# Mutating a nanobody against a Burkholderiales Hpt domain

A helical leucine, met by both the framework and the loops of a nanobody, is the landmark of this site on an Hpt domain-containing protein from Burkholderiales. All structures and outcomes here come from prediction, and no affinity has been measured.

Target: MTIVSVASFEDESEVLDRTSLAKLAQLDPSGQSRLVERVLTTYQGSLARLRQQIVVGGVGADPSALRMGVHTLKSSSASIGALQLSQLCAEVEQTLREGRTEQLPGLVAQLQREADRVDAAVRRLMAV

Starting nanobody: EVQLVESGGGLVQAGGSLRLSCVASGITLSGDIVAWYRQPPGNERDWVATIIPDMTFYADSVKGRFTVSRDNAKNTLYLQMNSLEPEDTATYYCWDLDHKIWGQGTLVTVSS

The predicted pose of the binder on its target:
């Protein structure tokens, strides 16, 4: 049944909020400037860089790098509609603020799993 | 009252610079997706630049010459325009995507 590809698109919608992407598209309604593609491309690079920063900071080596990494990723993820990833970044920030470092490995692991889902969703949107 | 007010337009010689301001009242710009557009005389409104939290984007025709920025304390969006060309002549508008409001525009005229 060819409906499988439709279900896959619905899974992408759960990872990336369609309203957020539609808002970005309104800034370039003709598509002539390829704004959405450019935003997603910039986000891909940022996601890869910040994930690495979070890995290094998340093993307890650099709490400041971890805080800065999740703070940036929180904002950029929200902007493209990666709302669950943004929420997980906020939870890591809060855990750091409260000094509950024993919870960080589990939260960072959840964050990295969601980041994998977001990366895959962005790649599929950009594969035309 | 909710509004965006652009200023800083005027007449400038080619190669010159201008800084446009867009001051918001009744809403807060911080965290919003905000953009600059321009409408050349007799033409359609064109996208110029967008600021998204932590990211900025530019139309190819202005990249490297224009810089968009935001001062959250002053609730103001800026467009720094350098190396201006006659083709940059237009009425410039700011747009807040989250609140769906336009400013009234500021005219920029670049003479050759």
């Amino acid at each position: 049944m060819t409906i499988v590809s439709v279900a896959s698109f619905e899974d992408e919608s759960e990872v990336l909020d369609r309203t957020s992407l539609a808002k970005l598209a309104q800034l370039d309604p003709s598509g002539q400037s390829r704004l959405v593609e450019r935003v997603l491309t910039t986000y891909q690079g940022s996601l890869a860089r910040l994930r690495q920063q979070i890995v290094v900071g998340g093993v307890g080596a650099d709490p400041s790098a971890l805080r800065m990494g999740v703070h940036t990723l929180k904002s950029s993820s929200a902007s493209i509609g990666a709302l669950q990833l943004s929420q997980l970044c906020a939870e890591v920030e809060q855990t750091l603020r409260e000094g509950r470092t024993e919870q960080l490995p589990g939260l960072v692991a959840q964050l990295q799993r969601e980041a994998d889902r977001v990366d895959a969703a962005v790649r599929r949107l950009m594969a035309v | 009252e909710v509004q965006l007010v652009e200023s800083g337009g005027g007449l400038v010689q080619a190669g010159g610079s201008l800084r446009l301001s867009c001051v918001a009242s009744g809403i807060t710009l911080s965290g919003d997706i905000v953009a600059w557009y321009r409408q050349p005389p007799g033409n359609e409104r064109d996208w110029v630049a967008t600021i998204i939290p932590d990211m900025t984007f530019y139309a190819d025709s202005v990249k490297g010459r224009f810089t968009v920025s935001r001062d959250n304390a002053k609730n103001t969006l800026y467009l720094q325009m350098n190396s201006l060309e006659p083709e940059d002549t237009a009425t410039y508008y700011c747009w807040d995507l989250d609140h769906k409001i336009w400013g009234q525009g500021t005219l920029v005229t670049v003479s050759s």

Residues are numbered sequentially along each chain, without an antibody numbering scheme. The landmark is target Leu27, which binder Tyr37, Thr50 and Leu97 pack against. Binder CDR2 lies along target Arg38, Val39 and Thr42 and reaches Ser75, while CDR3 meets target Lys23. Each round mutates the template, the best design so far.

## 1. T50W

For the T50W variant, the interface is predicted to bind far worse. Binder Thr50, in CDR2, packs on target Leu27, but with tryptophan there the complex has no reliable pose. The large indole probably cannot fit the space that threonine occupies.

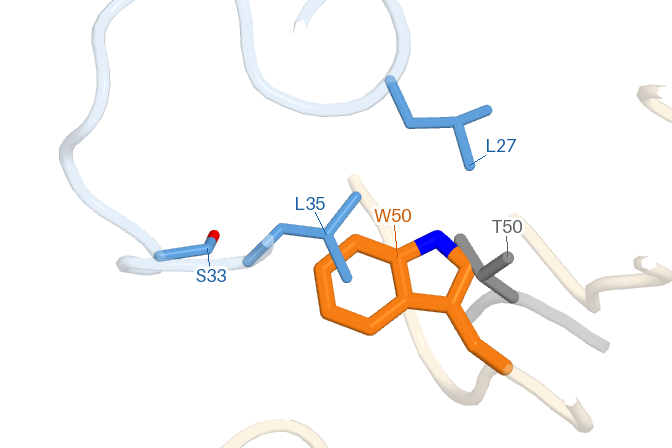
T50W is shown near target Leu27, Ser33 and Leu35, with the old side chain gray, the new one orange and target residues blue. Throughout, dashed lines are the polar contacts of just the one model drawn; the text counts only contacts that most of the models share.

## 2. M55L/Y58F/D98S

In terms of predicted binding, M55L/Y58F/D98S is a large step backward from the template. In the binder, CDR2 Met55 packs on target Thr42, Tyr58 hydrogen-bonds through its backbone to target Arg38, and CDR3 Asp98 forms a salt bridge with target Lys23. The variant cannot be placed with confidence. Serine lacks the charge for that bridge, but the three mutations are not separable.

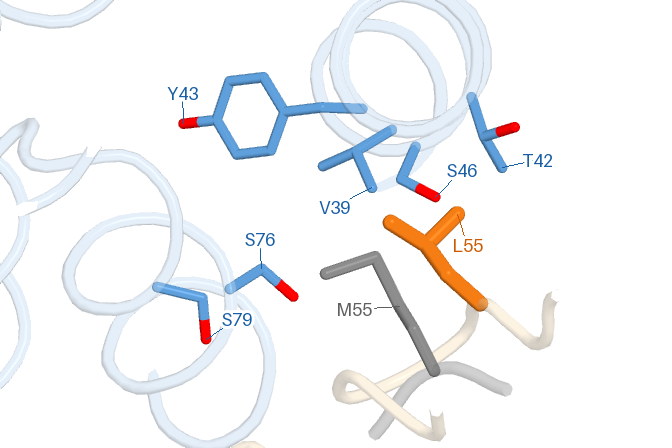
M55L is shown with target Val39, Thr42, Tyr43 and Ser76.

## 3. W95F

Following W95F, the target is expected to be bound better than by the template. Binder Trp95, at the base of CDR3, only grazes target Leu27, whereas phenylalanine packs against it. The smaller ring plausibly settles more easily onto the leucine. This variant becomes the template.

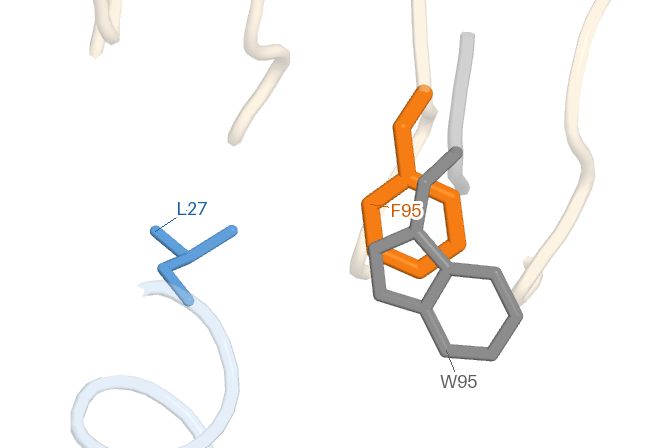
W95F is shown beside target Leu27.

## 4. D32N/F95W/K100D

Predicted binding, given D32N/F95W/K100D, drops. Binder position 32, in CDR1, makes no lasting contact either way. The restored Trp95 packs on target Gln26 and Leu27, but aspartate at CDR3 position 100 loses the hydrogen bond from lysine to target Gln26. Elsewhere, binder Ile33 and Leu97 gain packing on target Leu27 and Gln26, respectively, while binder Phe57 leaves target Arg38. Undoing the previous gain may contribute to the decline.

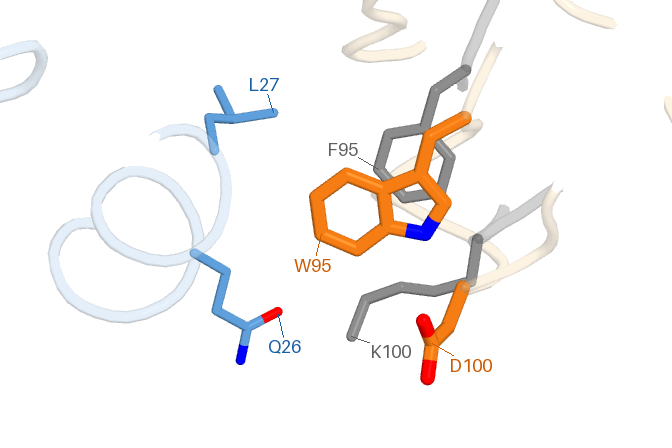
F95W and K100D are shown with target Gln26 and Leu27.

## 5. F95M/K100F

The F95M/K100F variant engages the target far less strongly than the template in the prediction. It replaces both the ring on target Leu27 and the lysine bonded to target Gln26. No dependable pose emerges, so neither CDR3 mutation can be singled out.

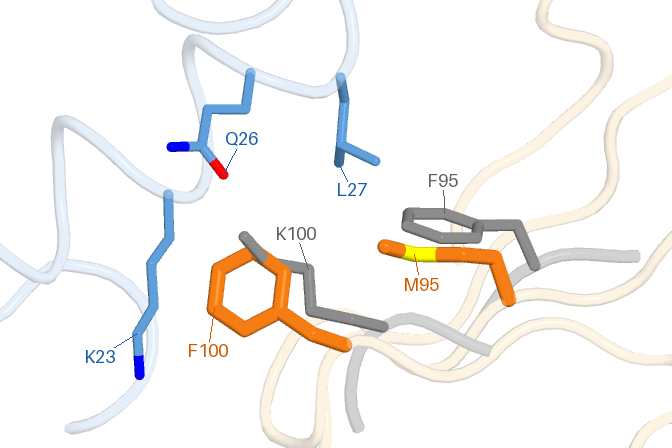
F95M and K100F are shown with target Lys23, Gln26 and Leu27.

## 6. I52V/F95A/L97W

For the I52V/F95A/L97W variant, the modelled interface binds worse. Valine at CDR2 position 52 still packs on target Val39, and tryptophan at CDR3 position 97 still covers target Lys23 and Leu27. Binder Ala95, however, is too short to maintain contact with target Leu27. That is the visible loss, although the other size changes may also matter.

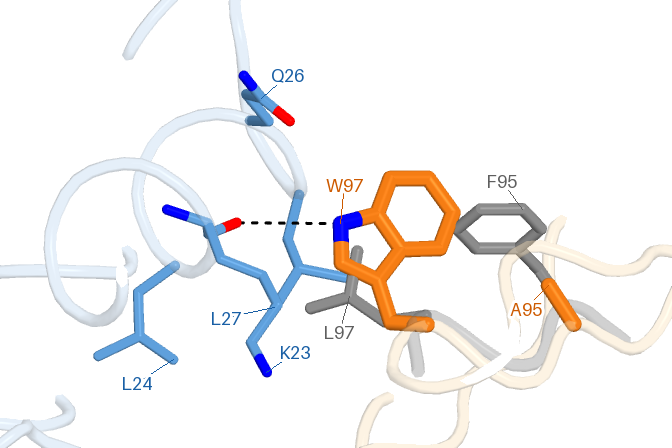
F95A and L97W are shown with target Lys23, Leu24, Gln26 and Leu27.

## 7. P53A/D54T/A59Q

In terms of predicted binding, P53A/D54T/A59Q is a large improvement over the template. All three mutations lie in CDR2. Binder Pro53 packs on target Ser75, and alanine extends this contact to Ser76. Binder Asp54 packs on target Thr72, which threonine only brushes. Binder Ala59 lightly touches target Arg38, while glutamine finds no stable partner.

Removing a rigid proline and a charge may let the loop sit better on the target helix, but these modest contact changes do not account for so large a gain. All three mutations are carried forward.

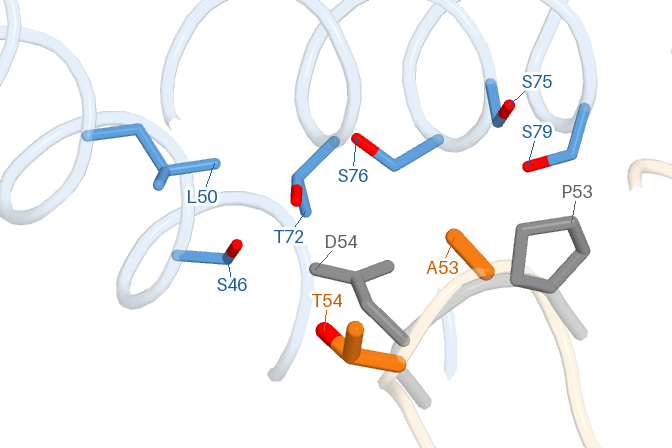
P53A and D54T are shown with target Thr72, Ser75, Ser76 and Ser79.

## 8. A53T/M55L/K100H

Following A53T/M55L/K100H, the target is expected to be bound far worse than by the template. Binder Ala53 lies against target Ser75 and Ser76, Met55 now packs on target Thr42, Tyr43 and Ser76, and Lys100 bonds to target Gln26. The variant's placement is uncertain. Branched side chains at binder positions 53 and 55 may crowd this surface, though neither is tested alone.

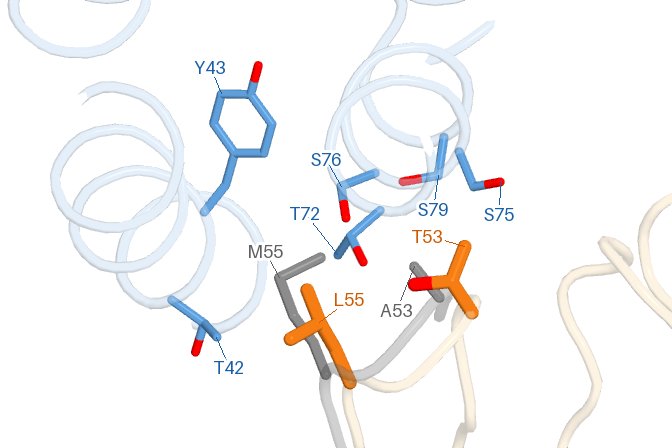
A53T and M55L are shown with target Thr42, Tyr43, Ser75 and Ser76.

## 9. I52S/Y58F

Computed binding, given I52S/Y58F, drops sharply, and no trustworthy pose results. Serine removes most of the hydrophobic side chain that binder Ile52 places on target Val39. Phenylalanine at binder position 58 could in principle keep the backbone hydrogen bond to target Arg38. This makes I52S the readier explanation, without clearing Y58F.

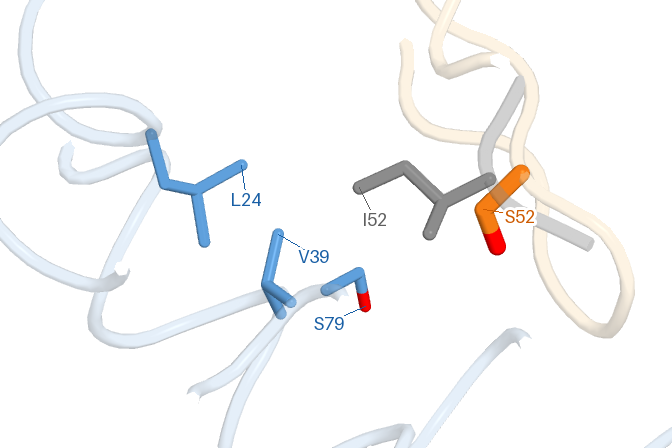
I52S is shown near target Leu24, Val39 and Ser79, with the variant laid onto the template's pose.

## 10. L97W/D98V

The L97W/D98V variant is predicted to engage the target far less strongly than the template. It enlarges the CDR3 residue packed on target Lys23 and Leu27 and removes the charge paired with Lys23. The model cannot settle on a pose. Binder Trp97 is accommodated in round 6, so losing the salt bridge is a plausible contributor, as in round 2.

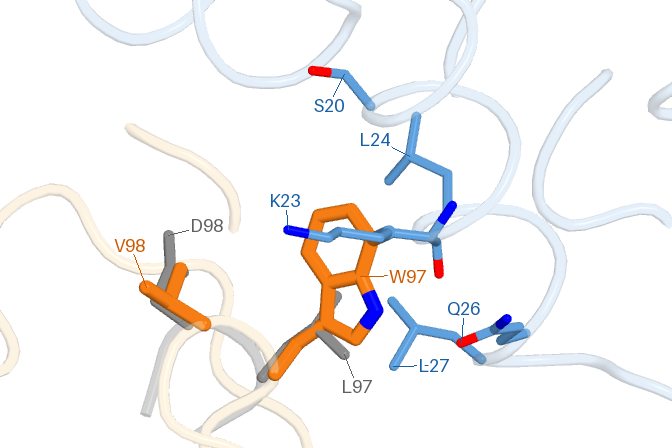
L97W and D98V are shown with target Lys23, Gln26 and Leu27.

## 11. F57D/F95L/L97V

For the F57D/F95L/L97V variant, the interface is predicted to bind far worse. Binder Phe57, in CDR2, spans target Leu35, Arg38, Val39 and Thr42, but aspartate keeps only Thr42. The nanobody adopts a different pose, with its Leu95 on target Leu27 and Leu35, and its Val97 moved from target Lys23 and Leu27 to Val39. Shrinking three hydrophobic side chains together may leave too little to hold the original arrangement.

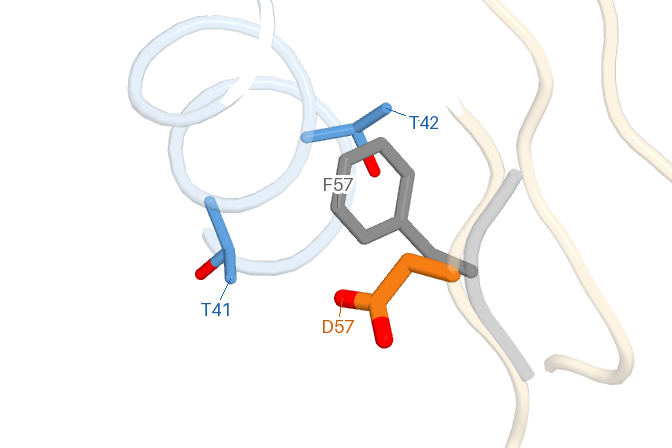
F57D is shown with target Thr41 and Thr42, with the old binder laid onto the new pose.

## 12. T54L

In terms of predicted binding, T54L is neither a gain nor a loss. Leucine packs on target Thr72, which binder Thr54 only skims. The added contact brings no evident benefit, suggesting a tolerant position, and threonine is retained.

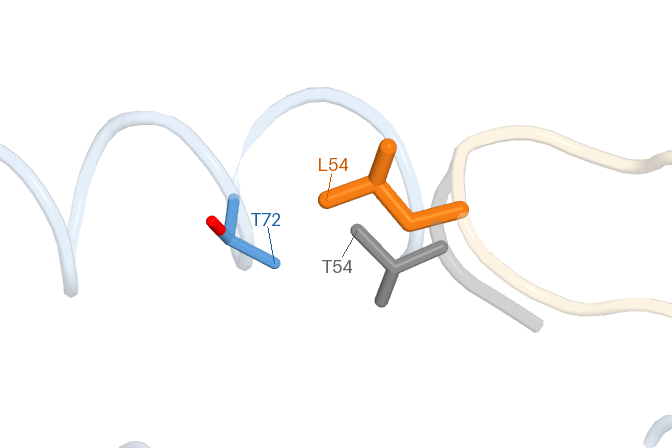
T54L is shown beside target Thr72.

## 13. F57E/F95I

Following F57E/F95I, the target is expected to be bound about as well as by the template. Binder Glu57 gives up target Leu35, but packs on Arg38 and Val39 and hydrogen-bonds to Thr42. Binder Ile95 loses steady contact with target Leu27. Meanwhile, binder Ile52 gains target Leu24, and binder Ala53 loses target Ser76. Gains and losses may cancel, and neither aromatic ring appears indispensable. The template is unchanged.

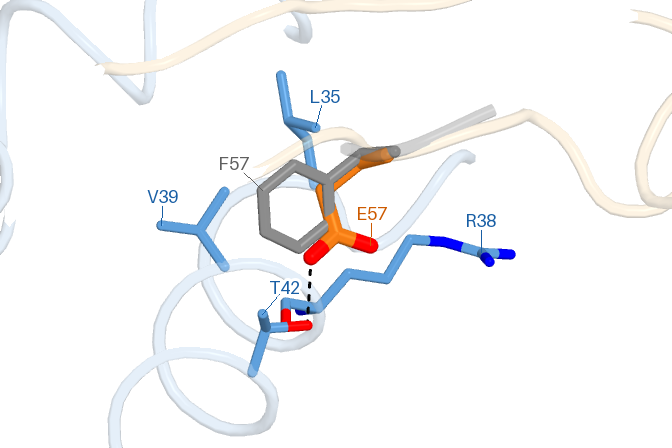
F57E is shown with target Leu35, Arg38, Val39 and Thr42.

## 14. F57I/L97I/K100A

Modelled binding, given F57I/L97I/K100A, stays level. Binder Ile57 retains target Arg38, Val39 and Thr42 but not Leu35, while binder Ile97 adds target Gln26 to Lys23 and Leu27. Alanine at position 100 loses the hydrogen bond to target Gln26, which therefore seems dispensable in this setting. Binder Thr50 and Ala53 also lose target Leu27 and Ser76, respectively. The mutations are not kept.

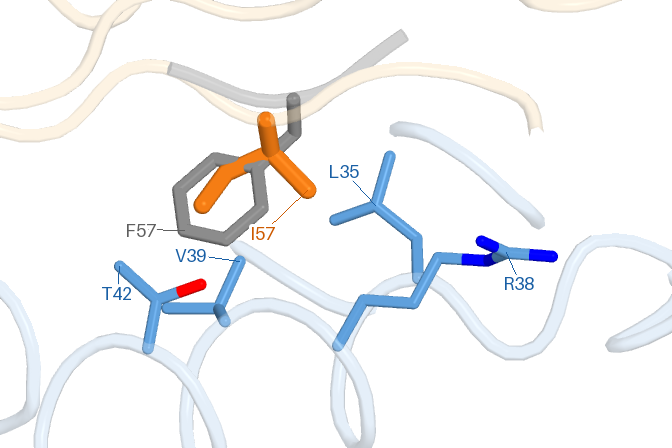
F57I is shown with target Leu35, Arg38, Val39 and Thr42.

## 15. A53F/L97V

The A53F/L97V variant engages the target far less strongly than the template in the model. Binder Phe53 keeps target Ser75 but loses Ser76. Binder Val97 still touches target Lys23 and Leu27, yet the nearby binder Phe95 comes off Leu27. A bulky ring against the serines, a shorter side chain at position 97, or both may unseat the nanobody.

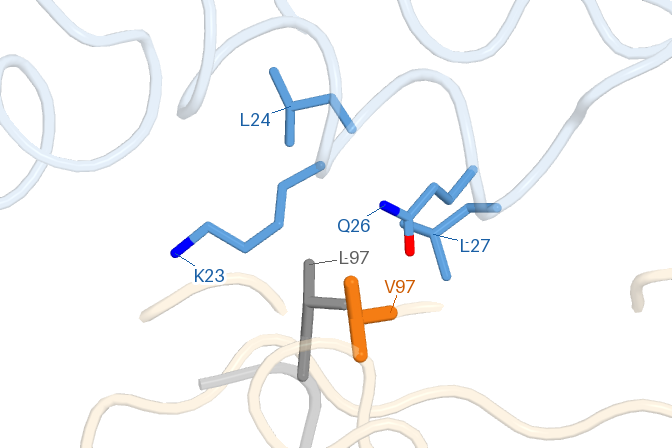
L97V is shown with target Lys23, Leu24, Gln26 and Leu27.

## 16. F57V/L97M

For the F57V/L97M variant, the interface is predicted to bind better. Binder Val57 keeps target Arg38 and Val39 while releasing Leu35 and Thr42. Binder Met97 packs on target Gln26 as well as Lys23 and Leu27. Binder Ile52 gains target Leu24 and Ser79, whereas binder Thr50 and Ala53 lose target Leu27 and Ser76, respectively.

A compact valine and a flexible methionine may let the nanobody reseat, drawing its Ile52 between the target helices. Neither mutation is isolated, and both enter the template.

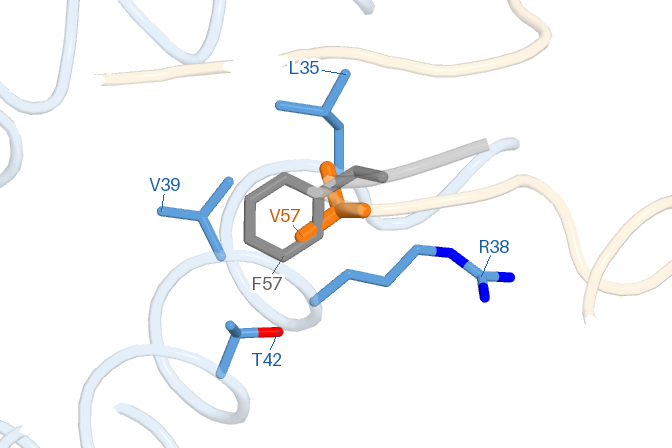
F57V is shown with target Leu35, Arg38, Val39 and Thr42.

## 17. A35P/I52S/V57L

In terms of predicted binding, A35P/I52S/V57L is a large step backward, with no credible pose. Binder Ala35, in CDR1, just reaches target Leu27, Ile52 packs on target Leu24 and Ser79, and Val57 rests on target Arg38 and Val39. Serine again strips hydrophobic bulk from position 52, and proline may distort the strand at position 35. The effect of V57L cannot be separated from these.

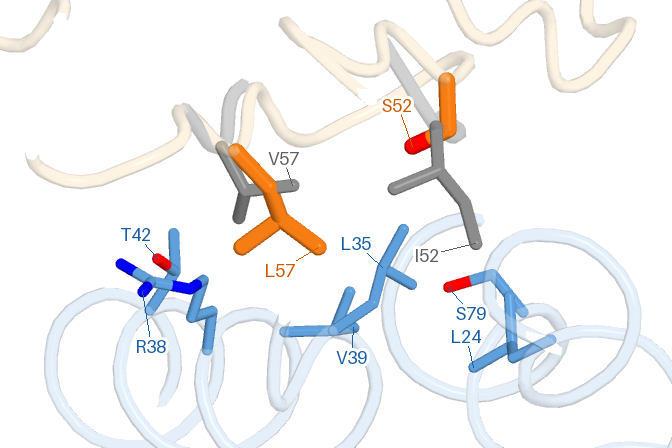
I52S and V57L are shown near target Leu24, Arg38, Val39 and Ser79, with the variant laid onto the template's pose.

## 18. M55F

Following M55F, the target is expected to be bound worse than by the template. Phenylalanine keeps the contacts of binder Met55 with target Thr42, Tyr43 and Ser76 and adds Val39, so the contacts alone do not explain the decline. An unbranched, flexible chain may fit here better than a rigid ring, consistent with the poor results of both variants carrying M55L.

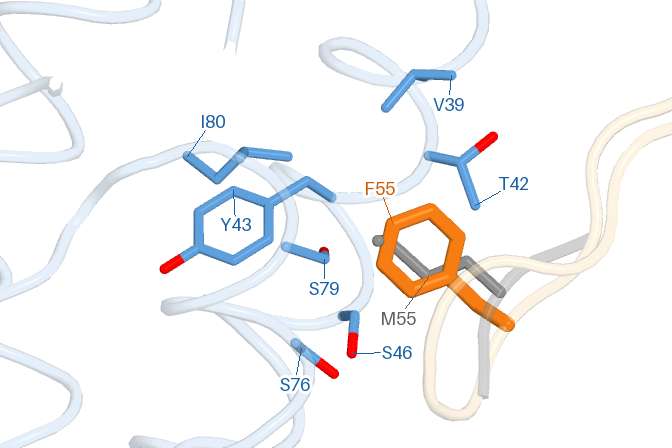
M55F is shown with target Val39, Thr42, Tyr43 and Ser76.

## 19. A35L

Predicted binding, given A35L, drops steeply. Binder Ala35 sits at the margin of target Leu27, and with leucine in its place the binding geometry is unresolved. As at binder position 50, there is probably little room for a larger side chain.

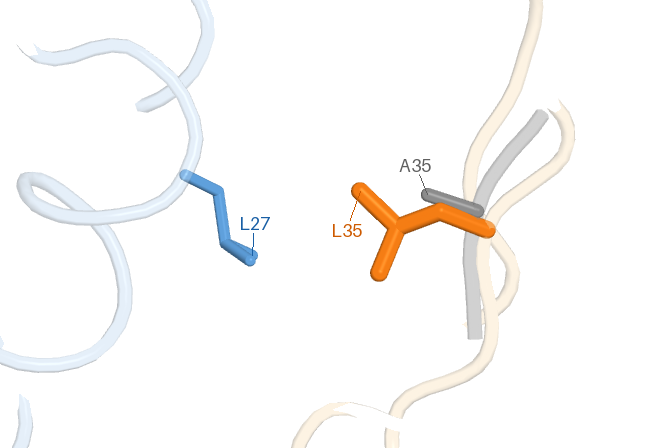
A35L is shown beside target Leu27.

## The best design and what the target favors

The best design is the round 16 variant, carrying P53A/D54T/F57V/A59Q/W95F/L97M relative to the start. It is predicted to bind far better than the starting nanobody, and its interface is modelled with confidence.

Final nanobody: EVQLVESGGGLVQAGGSLRLSCVASGITLSGDIVAWYRQPPGNERDWVATIIATMTVYQDSVKGRFTVSRDNAKNTLYLQMNSLEPEDTATYYCFDMDHKIWGQGTLVTVSS

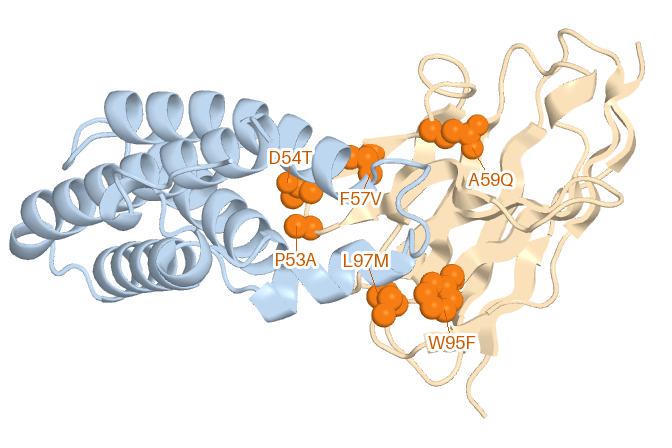
The final complex is shown with the target pale blue, the binder pale orange and the side chains that differ from the start as orange spheres.

Around target Leu27, the predictions favor hydrophobic packing of moderate size. Binder Phe95 and Met97 supply it, and framework Tyr37 hydrogen-bonds to the leucine's backbone. Binder Asp98 pairs with target Lys23, and both variants lacking this charge fare poorly, although each carries other mutations.

Along target Leu35, Arg38 and Val39, the best model uses binder Trp47 and Val57 for packing, with the Tyr58 backbone and an Asp60 salt bridge holding the arginine. Binder position 57 does not require a ring. In the rest of CDR2, the predictions favor hydrophobic Ile52 against target Leu24 and Ser79, small Ala53 against target Ser75, and flexible Met55 against target Thr42, Tyr43 and Ser76. Binder Thr54 hydrogen-bonds to target Ser76, although leucine is tolerated there in an earlier template.

The clearest changes to avoid, each tested alone, are leucine at binder position 35, tryptophan at 50 and phenylalanine at 55. Serine at 52, larger residues at 53, leucine at 55, phenylalanine at 58, and valine or tryptophan at 97 are also disfavored, but only on evidence from combined mutations. Overall, the predictions favor side chains that fit the available space over those that simply add bulk.